Edits to a nanobody against a prophage maintenance system killer protein

How does a binder cover greasy side chains without stranding the polar and charged groups between them? That is the problem posed by this site on the prophage maintenance system killer protein from Pseudomonadota. The surface is mostly helical, and its leucines sit among threonines, glutamines, arginines and acidic residues. Burying nonpolar surface is generally favorable, while burying a charge without a partner is costly.

Target sequence: MIDDELVALIHQTVLADEAGLKGRADMARLDGALSRIANWRQYENLEDIYEIAALYAQAIAKAHAFPDGNKRTALLTMLTYLDLQGISIAADQGLDDLIVSLAAGETDFKQLAETLRRLDKE

Starting nanobody: QVKLEESGGGLVQAGGSLRLSCAASGRTIITLLMGWFRQTPGKERELVAAIGGIVGTTHYADSVKGRFTISRDNAKSTVYLQMNSLKPEDTAVYYCAAIDASRPRIYWGPGTQVTVSS

The predicted pose of the binder on its target:
Amino acid sequence: MIDDELVALIHQTVLADEAGLKGRADMARLDGALSRIANWRQYENLEDIYEIAALYAQAIAKAHAFPDGNKRTALLTMLTYLDLQGISIAADQGLDDLIVSLAAGETDFKQLAETLRRLDKE
Amino acid sequence: QVKLEESGGGLVQAGGSLRLSCAASGRTIITLLMGWFRQTPGKERELVAAIGGIVGTTHYADSVKGRFTISRDNAKSTVYLQMNSLKPEDTAVYYCAAIDASRPRIYWGPGTQVTVSS
Repeated sequence: MIDDELVALIHQTVLADEAGLKGRADMARLDGALSRIANWRQYENLEDIYEIAALYAQAIAKAHAFPDGNKRTALLTMLTYLDLQGISIAADQGLDDLIVSLAAGETDFKQLAETLRRLDKE
Repeated sequence: QVKLEESGGGLVQAGGSLRLSCAASGRTIITLLMGWFRQTPGKERELVAAIGGIVGTTHYADSVKGRFTISRDNAKSTVYLQMNSLKPEDTAVYYCAAIDASRPRIYWGPGTQVTVSS
């Protein structure tokens, strides 16, 4: 599991490490978004690692927990989850555009998960 | 590209201390989020400690706060984890990680075993 503390550290790195004055994370929104993923894993028996990774991206991109950098944080968190599972996917495969589409509601996490699975298999 | 190598792991009795080192090569680490994660069999990797790049903001998991200290030496491209007052619950493989938001990409070391006997 990737928790809210790790997501906040990832966000800090996304926006460059300034003296902590770039605005504060809304930790309640972040915790709420991440808790929905944990609930799906527990009560809906979600086990597909690509779907879980895509859910991290969707949850963070839509939560608006940060004043800026939400989409970049969503992308890096998703890649971090996959790396924790032993899967390394290059970000230059159009994933940033997919995060934008996901945040806009034009695609959903299952479509993103299909893309991740195909990229992992080449 | 960054390559990470951990060292300093081993067997230690409860109450003892170890210092882990993570040497980075391939680039400087000054702008990277550096961290230590650990994993026990059958569990996901968990954050232990992290240290930000330029400002050097530190963060610790609650389970290690007050006992562990993360630090970095940018001139040597090295990150350290000083582990004091070790408990059997601290037994795990410890991994160094470098998070590069500019690519973006995460890099992992191969891990070092820490075993704390009672």

Residues are numbered sequentially along each chain, not by an antibody scheme. All structures and outcomes here are computational predictions, with no experiment behind them.

In the starting model, the binder's L33 in CDR1 lies against target L9, I10 and T13. From CDR2, V55 meets target E18, and H59 contacts target L9 and hydrogen-bonds to target E5. CDR3 sets A101 against target T13 and V14, and spreads I99, P104 and I106 over target L75, L76, T80, D83 and A91. The framework contributes too, notably through W108 on target D83 and L84. Each step edits the binder and is compared with the incumbent, the best design so far.

1. For the L33→N/I54→Y/R103→S/I106→T variant, the predicted binding affinity declines sharply. The model cannot place this binder reliably, so there are no new contacts to read. L33 and I106 both give up hydrocarbon contact surface for polar groups, whereas I54 and R103 only graze target D17 and A91, respectively. Lost nonpolar contact is a plausible cause, but no single edit can be blamed.

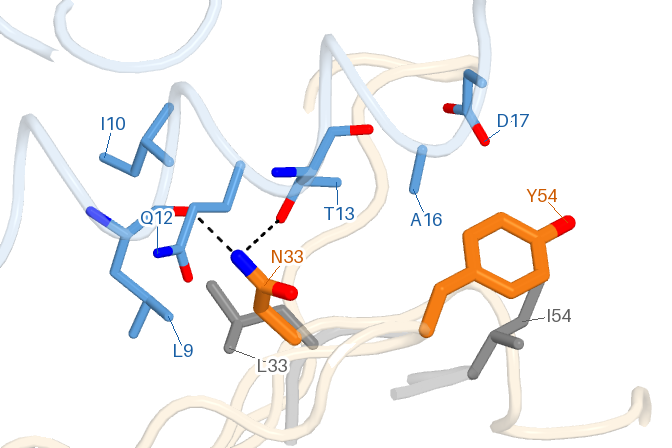
L33→N and I54→Y near target L9, I10, T13 and D17, with old side chains in gray, new ones in orange and target residues in blue. Throughout, dashed lines are the polar contacts of just the one model drawn; some don't hold up in repeat predictions, and the text doesn't count them.

2. Predicted effect on affinity, L33→R/G53→Y/I99→Y/A101→M: strongly detrimental. Again no dependable binding pose emerges. Every edit adds bulk: at G53 near target D17, at I99 against target L76, and at A101 against target T13 and V14. Arginine also brings a charge to the nonpolar contact made by L33. Crowding or charge burial could be responsible, and this step cannot separate them.

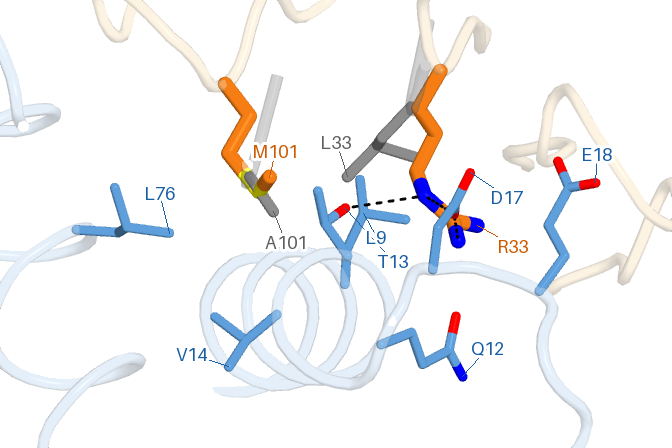
L33→R and A101→M near target L9, T13, V14 and D17.

3. Per the model, I106→V probably boosts affinity for the target. Valine keeps isoleucine's branched, nonpolar shape with one carbon fewer, and still rests against target T80 and D83. Elsewhere, the binder's T57 gains contact with target L9 and its H59 hydrogen-bonds to target D3, while its V55 leaves target E18. These distant shifts suggest that the shorter side chain lets the nanobody settle a little differently. The variant becomes the incumbent.

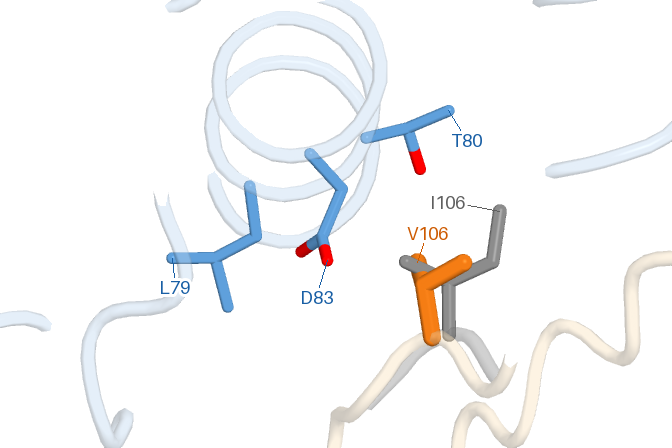
I106→V beside target L79, T80 and D83.

4. For the L33→K/G52→T/R105→K/V106→A variant, the computed binding affinity declines steeply. No trustworthy complex is found. Lysine puts a charge where leucine covered target L9, I10 and T13, and alanine offers less surface to target T80 and D83. G52 and R105 had only marginal contacts. Position 33 has now been edited in each large loss, which is suggestive, but always alongside other changes.

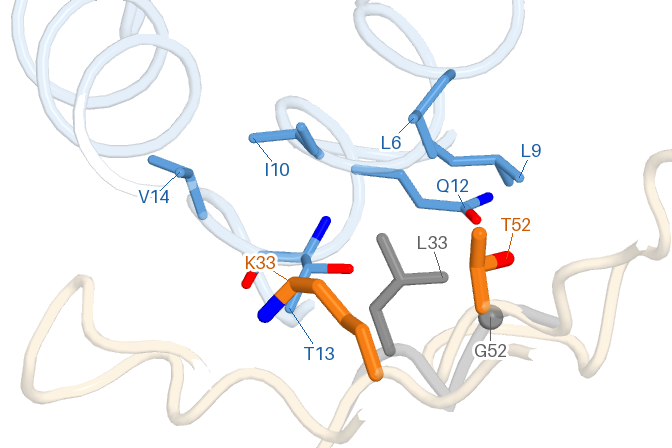
L33→K and G52→T laid onto the earlier design's pose, near target L9, I10, Q12 and T13.

5. Expected effect on affinity, T57→W: severely detrimental. The small threonine in CDR2 sits against target L9, and with tryptophan the model loses any convincing placement. An indole ring is chemically a reasonable partner for leucine, so the likelier problem is a lack of room. The incumbent keeps T57.

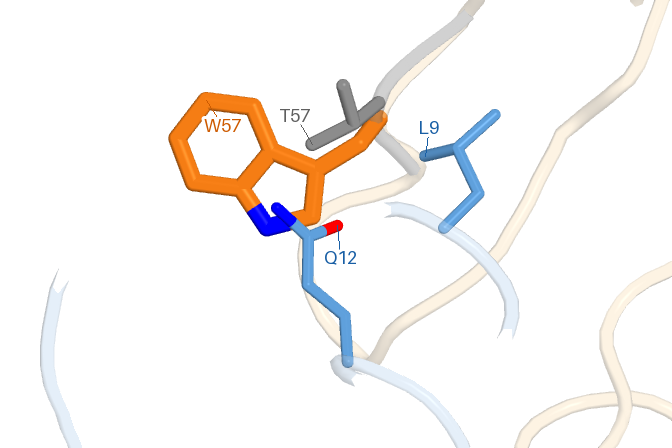
T57→W beside target L9 and Q12.

6. Per the model, I99→Y probably lowers affinity for the target by a wide margin. Isoleucine in CDR3 makes an aliphatic contact with target L76, while the tyrosine variant has no reliable docked arrangement. A long, rigid ring with a polar tip may not fit the space that a compact branched chain fills. This edit could by itself account for step 2, though that does not clear the others made there.

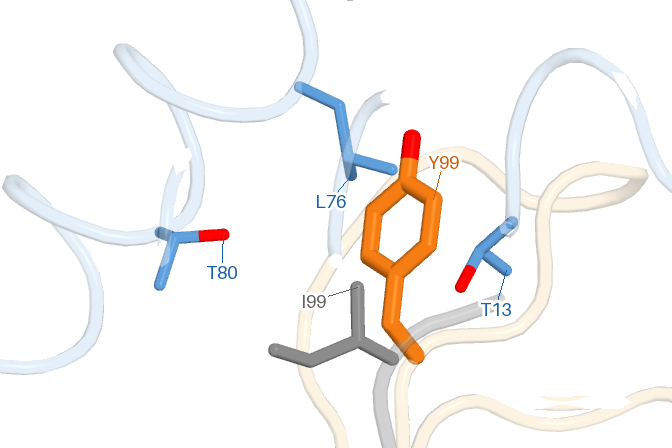
I99→Y laid onto the earlier design's pose, near target T13, L76 and T80.

7. For the G52→A variant, the predicted binding affinity holds steady. Glycine in CDR2 only brushes target L9 and Q12, and the added methyl group makes a firmer contact with that leucine. There is evidently room for it, but a new contact need not bring a net gain. The edit is not kept at this step.

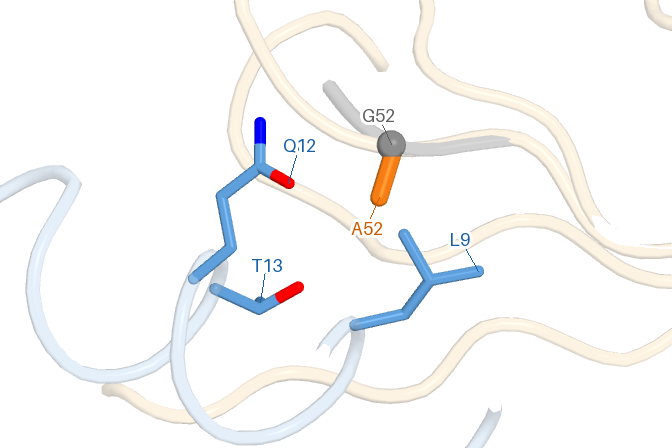
G52→A beside target L9, Q12 and T13.

8. Modelled effect on affinity, P104→V: detrimental. In the incumbent, this CDR3 proline touches target L75, L76, L79 and A91. Valine retains all but L79. A reasonable inference is that it gives up some contact, along with proline's restraint on the backbone, and reaches nothing new in return. Proline stays.

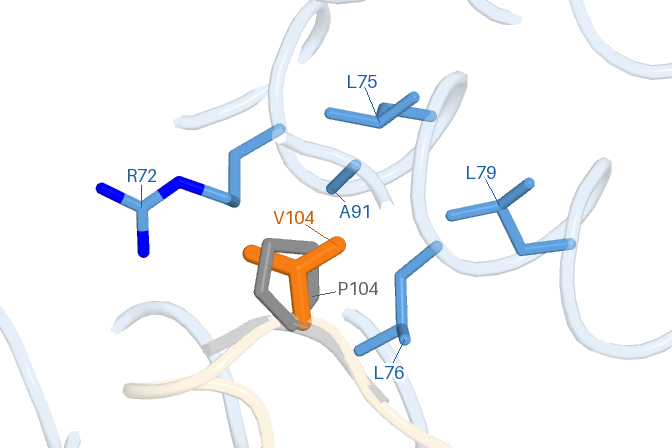
P104→V among target R72, L75, L76, L79 and A91.

9. Per the model, R105→Y probably lowers affinity for the target drastically. The arginine makes only glancing contact with target L76, yet the tyrosine variant cannot be positioned with confidence. The contacts do not explain this. The charge or flexibility of the side chain may matter to CDR3 itself, but that is conjecture.

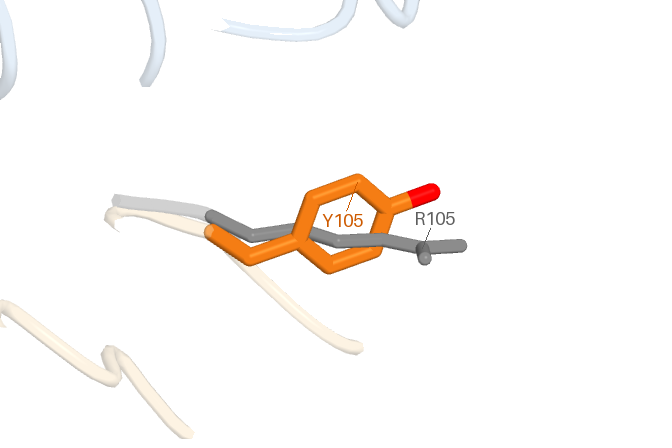
R105→Y, with no target residue close enough to be drawn.

10. For the V55→D variant, the computed binding affinity improves. Valine in CDR2 just skims target Q12, and aspartate makes no persistent contact with the target. The binder's H59 gains contact with target L9, while its P104 loses target L76. No direct interaction accounts for the gain; perhaps a water-loving side chain suits this rim position better than a nonpolar one with little to cover. The incumbent now carries D55 and V106.

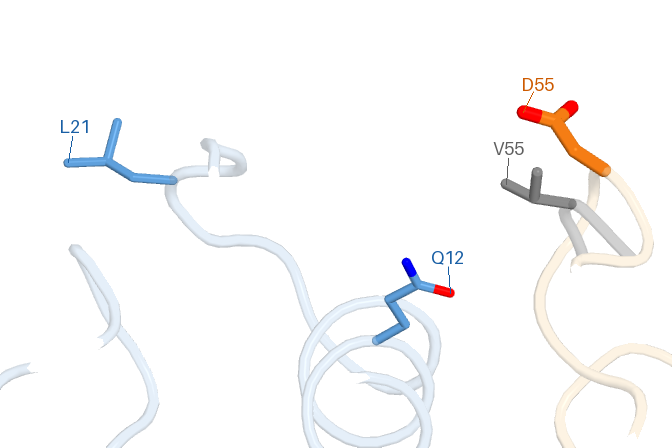
V55→D near target Q12 and L21.

11. Predicted effect on affinity, P104→F: beneficial. Phenylalanine keeps target L75 and A91, recovers L76 and reaches R72, although it gives up L79. Its broad ring can cover leucines and lie along an arginine side chain. Valine also lacked the L79 contact and proline's rigidity, so the difference seems to be the extra surface that the ring reaches. F104 is carried forward.

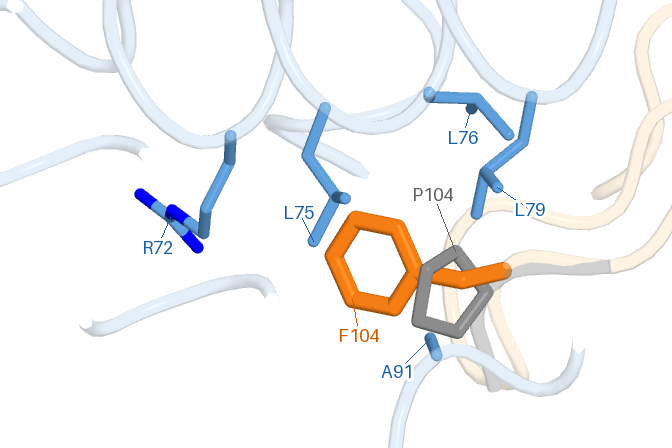
P104→F among target R72, L75, L76, L79 and A91.

12. Per the model, R105→K probably does not alter affinity for the target. Lysine grazes target L76 just as arginine does. Set beside the tyrosine result, this suggests that a flexible, positive side chain suits the position and that the guanidinium group is dispensable. It also makes this edit an unlikely cause of the loss in step 4. The incumbent retains R105.

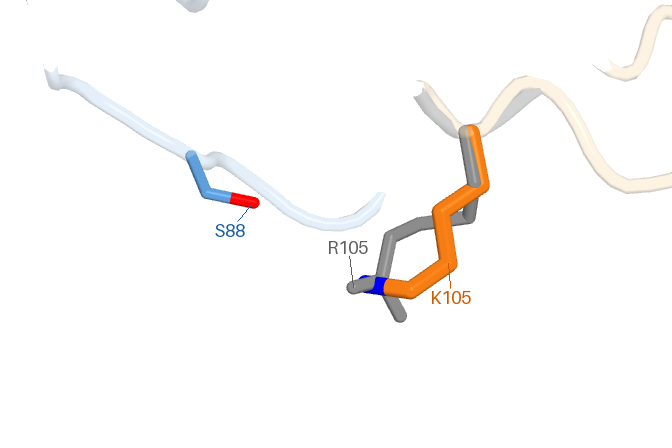
R105→K with target S88.

13. For the I30→S variant, the expected binding affinity holds steady. Neither side chain at this CDR1 position makes lasting contact with the target, so trading a greasy group for a small polar one plausibly costs little. The binder's I54 comes to rest against target A16, without a net benefit. The incumbent is unchanged.

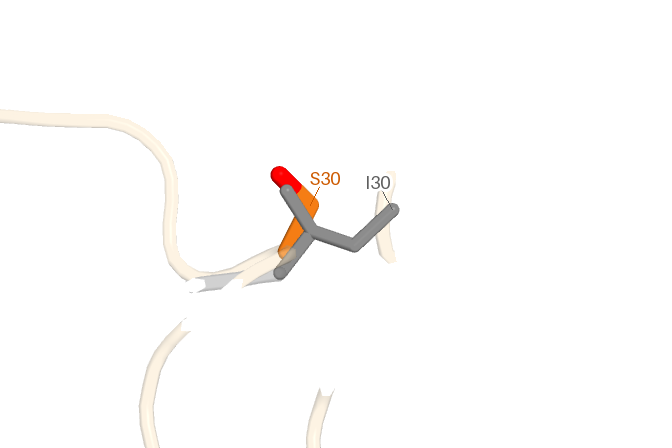
I30→S, with no target residue near enough to be drawn.

14. Computed effect on affinity, I30→S/T31→N/L32→M/G52→A: beneficial. S30 stays clear of the target, and N31 brushes target T13 without threonine's light touch on target D17. M32 now just reaches target T13, and A52 skims target L9 and Q12. Other contacts form in CDR2, where I54 meets target A16 and D55 hydrogen-bonds to target Q12. I30→S and G52→A were each neutral alone, and the other edits are untested singly, so credit goes to the set, which may seat the loops better on the helix. All four enter the incumbent.

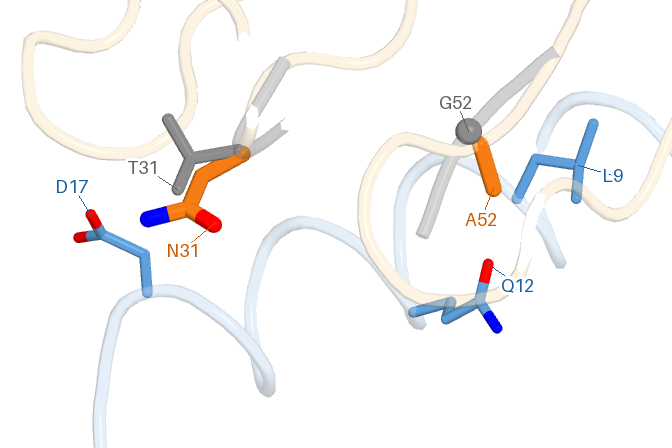
T31→N and G52→A near target L9, Q12 and D17.

15. Per the model, N31→E probably leaves affinity for the target unchanged. Glutamate, like asparagine, makes only slight contact with target T13. The position presumably stays exposed enough for water to accommodate a charge, and the amide of N31 appears inessential. The incumbent keeps N31.

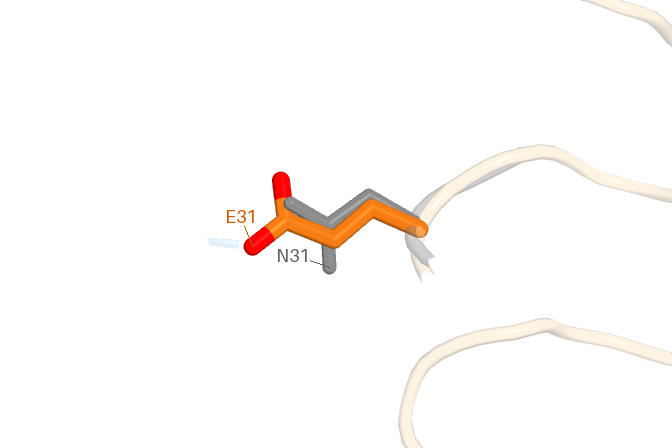
N31→E, with no target residue within drawing range.

16. For the L33→P variant, the predicted binding affinity declines sharply. Proline keeps target T13 but loses target L9 and I10. The binder's T57 also leaves target L9 and its H59 leaves target L6, and a new hydrogen bond from the backbone of its S102 to target D17 does not compensate. Proline is short and may distort the backbone as well. With position 33 finally edited alone, we can infer that leucine's nonpolar reach matters, which also fits steps 1, 2 and 4. L33 stays.

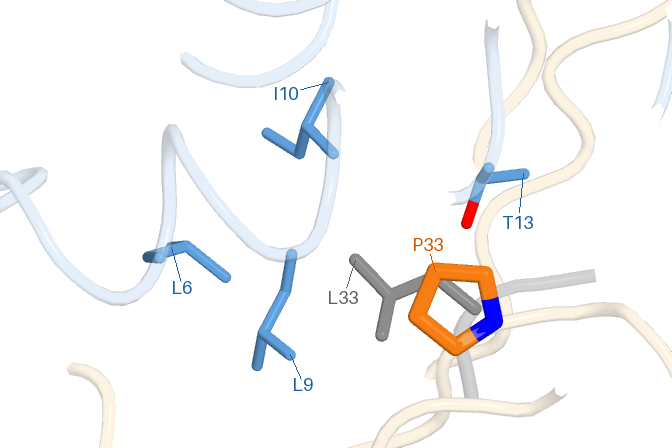
L33→P beside target L6, L9, I10 and T13.

17. Expected effect on affinity, I99→M: detrimental. Methionine keeps target L76 and extends to target I10 and T80, and the binder's S102 meets target D17. However, the binder's D100 now sits close to that same aspartate, like charge against like, and target D83 loses both its contact with the binder's V106 and its hydrogen bond to the binder's W108. The longer chain seems to gain local contact by displacing its neighbors. As with tyrosine, though less severely, extra length appears unwelcome, and I99 stays.

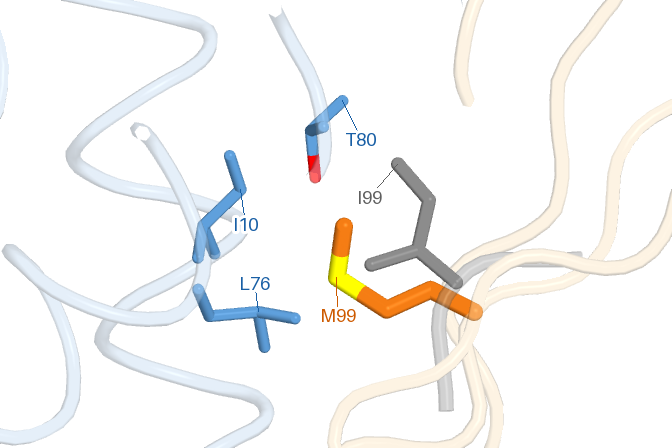
I99→M among target I10, L76 and T80.

The best design is the one from step 14. It carries I30→S/T31→N/L32→M/G52→A/V55→D/P104→F/I106→V and is predicted to bind far better than the starting nanobody, with a confidently modelled interface.

Final nanobody: QVKLEESGGGLVQAGGSLRLSCAASGRTISNMLMGWFRQTPGKERELVAAIAGIDGTTHYADSVKGRFTISRDNAKSTVYLQMNSLKPEDTAVYYCAAIDASRFRVYWGPGTQVTVSS

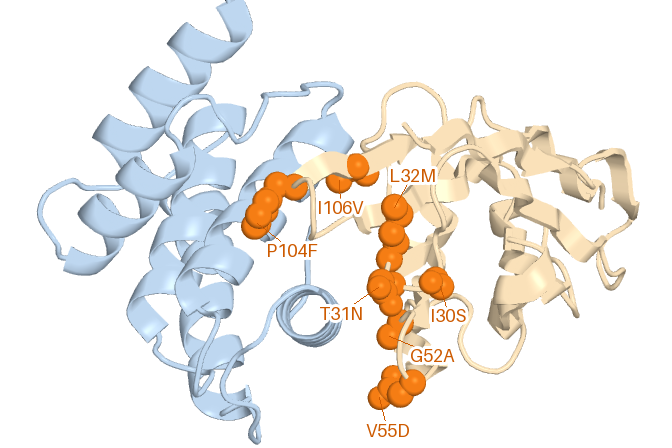
The whole final complex, with the target in pale blue, the binder in pale orange and the side chains that differ from the start as orange spheres.

What, then, does this target want? The predictions favor nonpolar side chains of the right size at the center. On the binder, that means leucine at 33 for target L9, I10 and T13, compact isoleucine at 99 for target L76, a broad aromatic ring at 104 for target R72, L75, L76 and A91, and valine at 106 for target T80 and D83. Small residues complete the fit, with T57 against target L9 and A101 against target T13 and V14, although A101 is never tested alone.

Around this center, the model favors aspartate at binder position 55, which in the final design hydrogen-bonds to target Q12. It also pairs binder H59 with target D3, binder W108 with target D83, and binder E44 with target R41 in a salt bridge, though none of these is probed by an edit. Binder positions 30 and 31 tolerate polar residues, and 105 accepts arginine or lysine. The predictions argue against proline, and probably polar or charged residues, at 33; against large rings at 57, 99 and 105; against methionine at 99 and valine at 104; and, more tentatively, against pushing an acidic group toward target D17.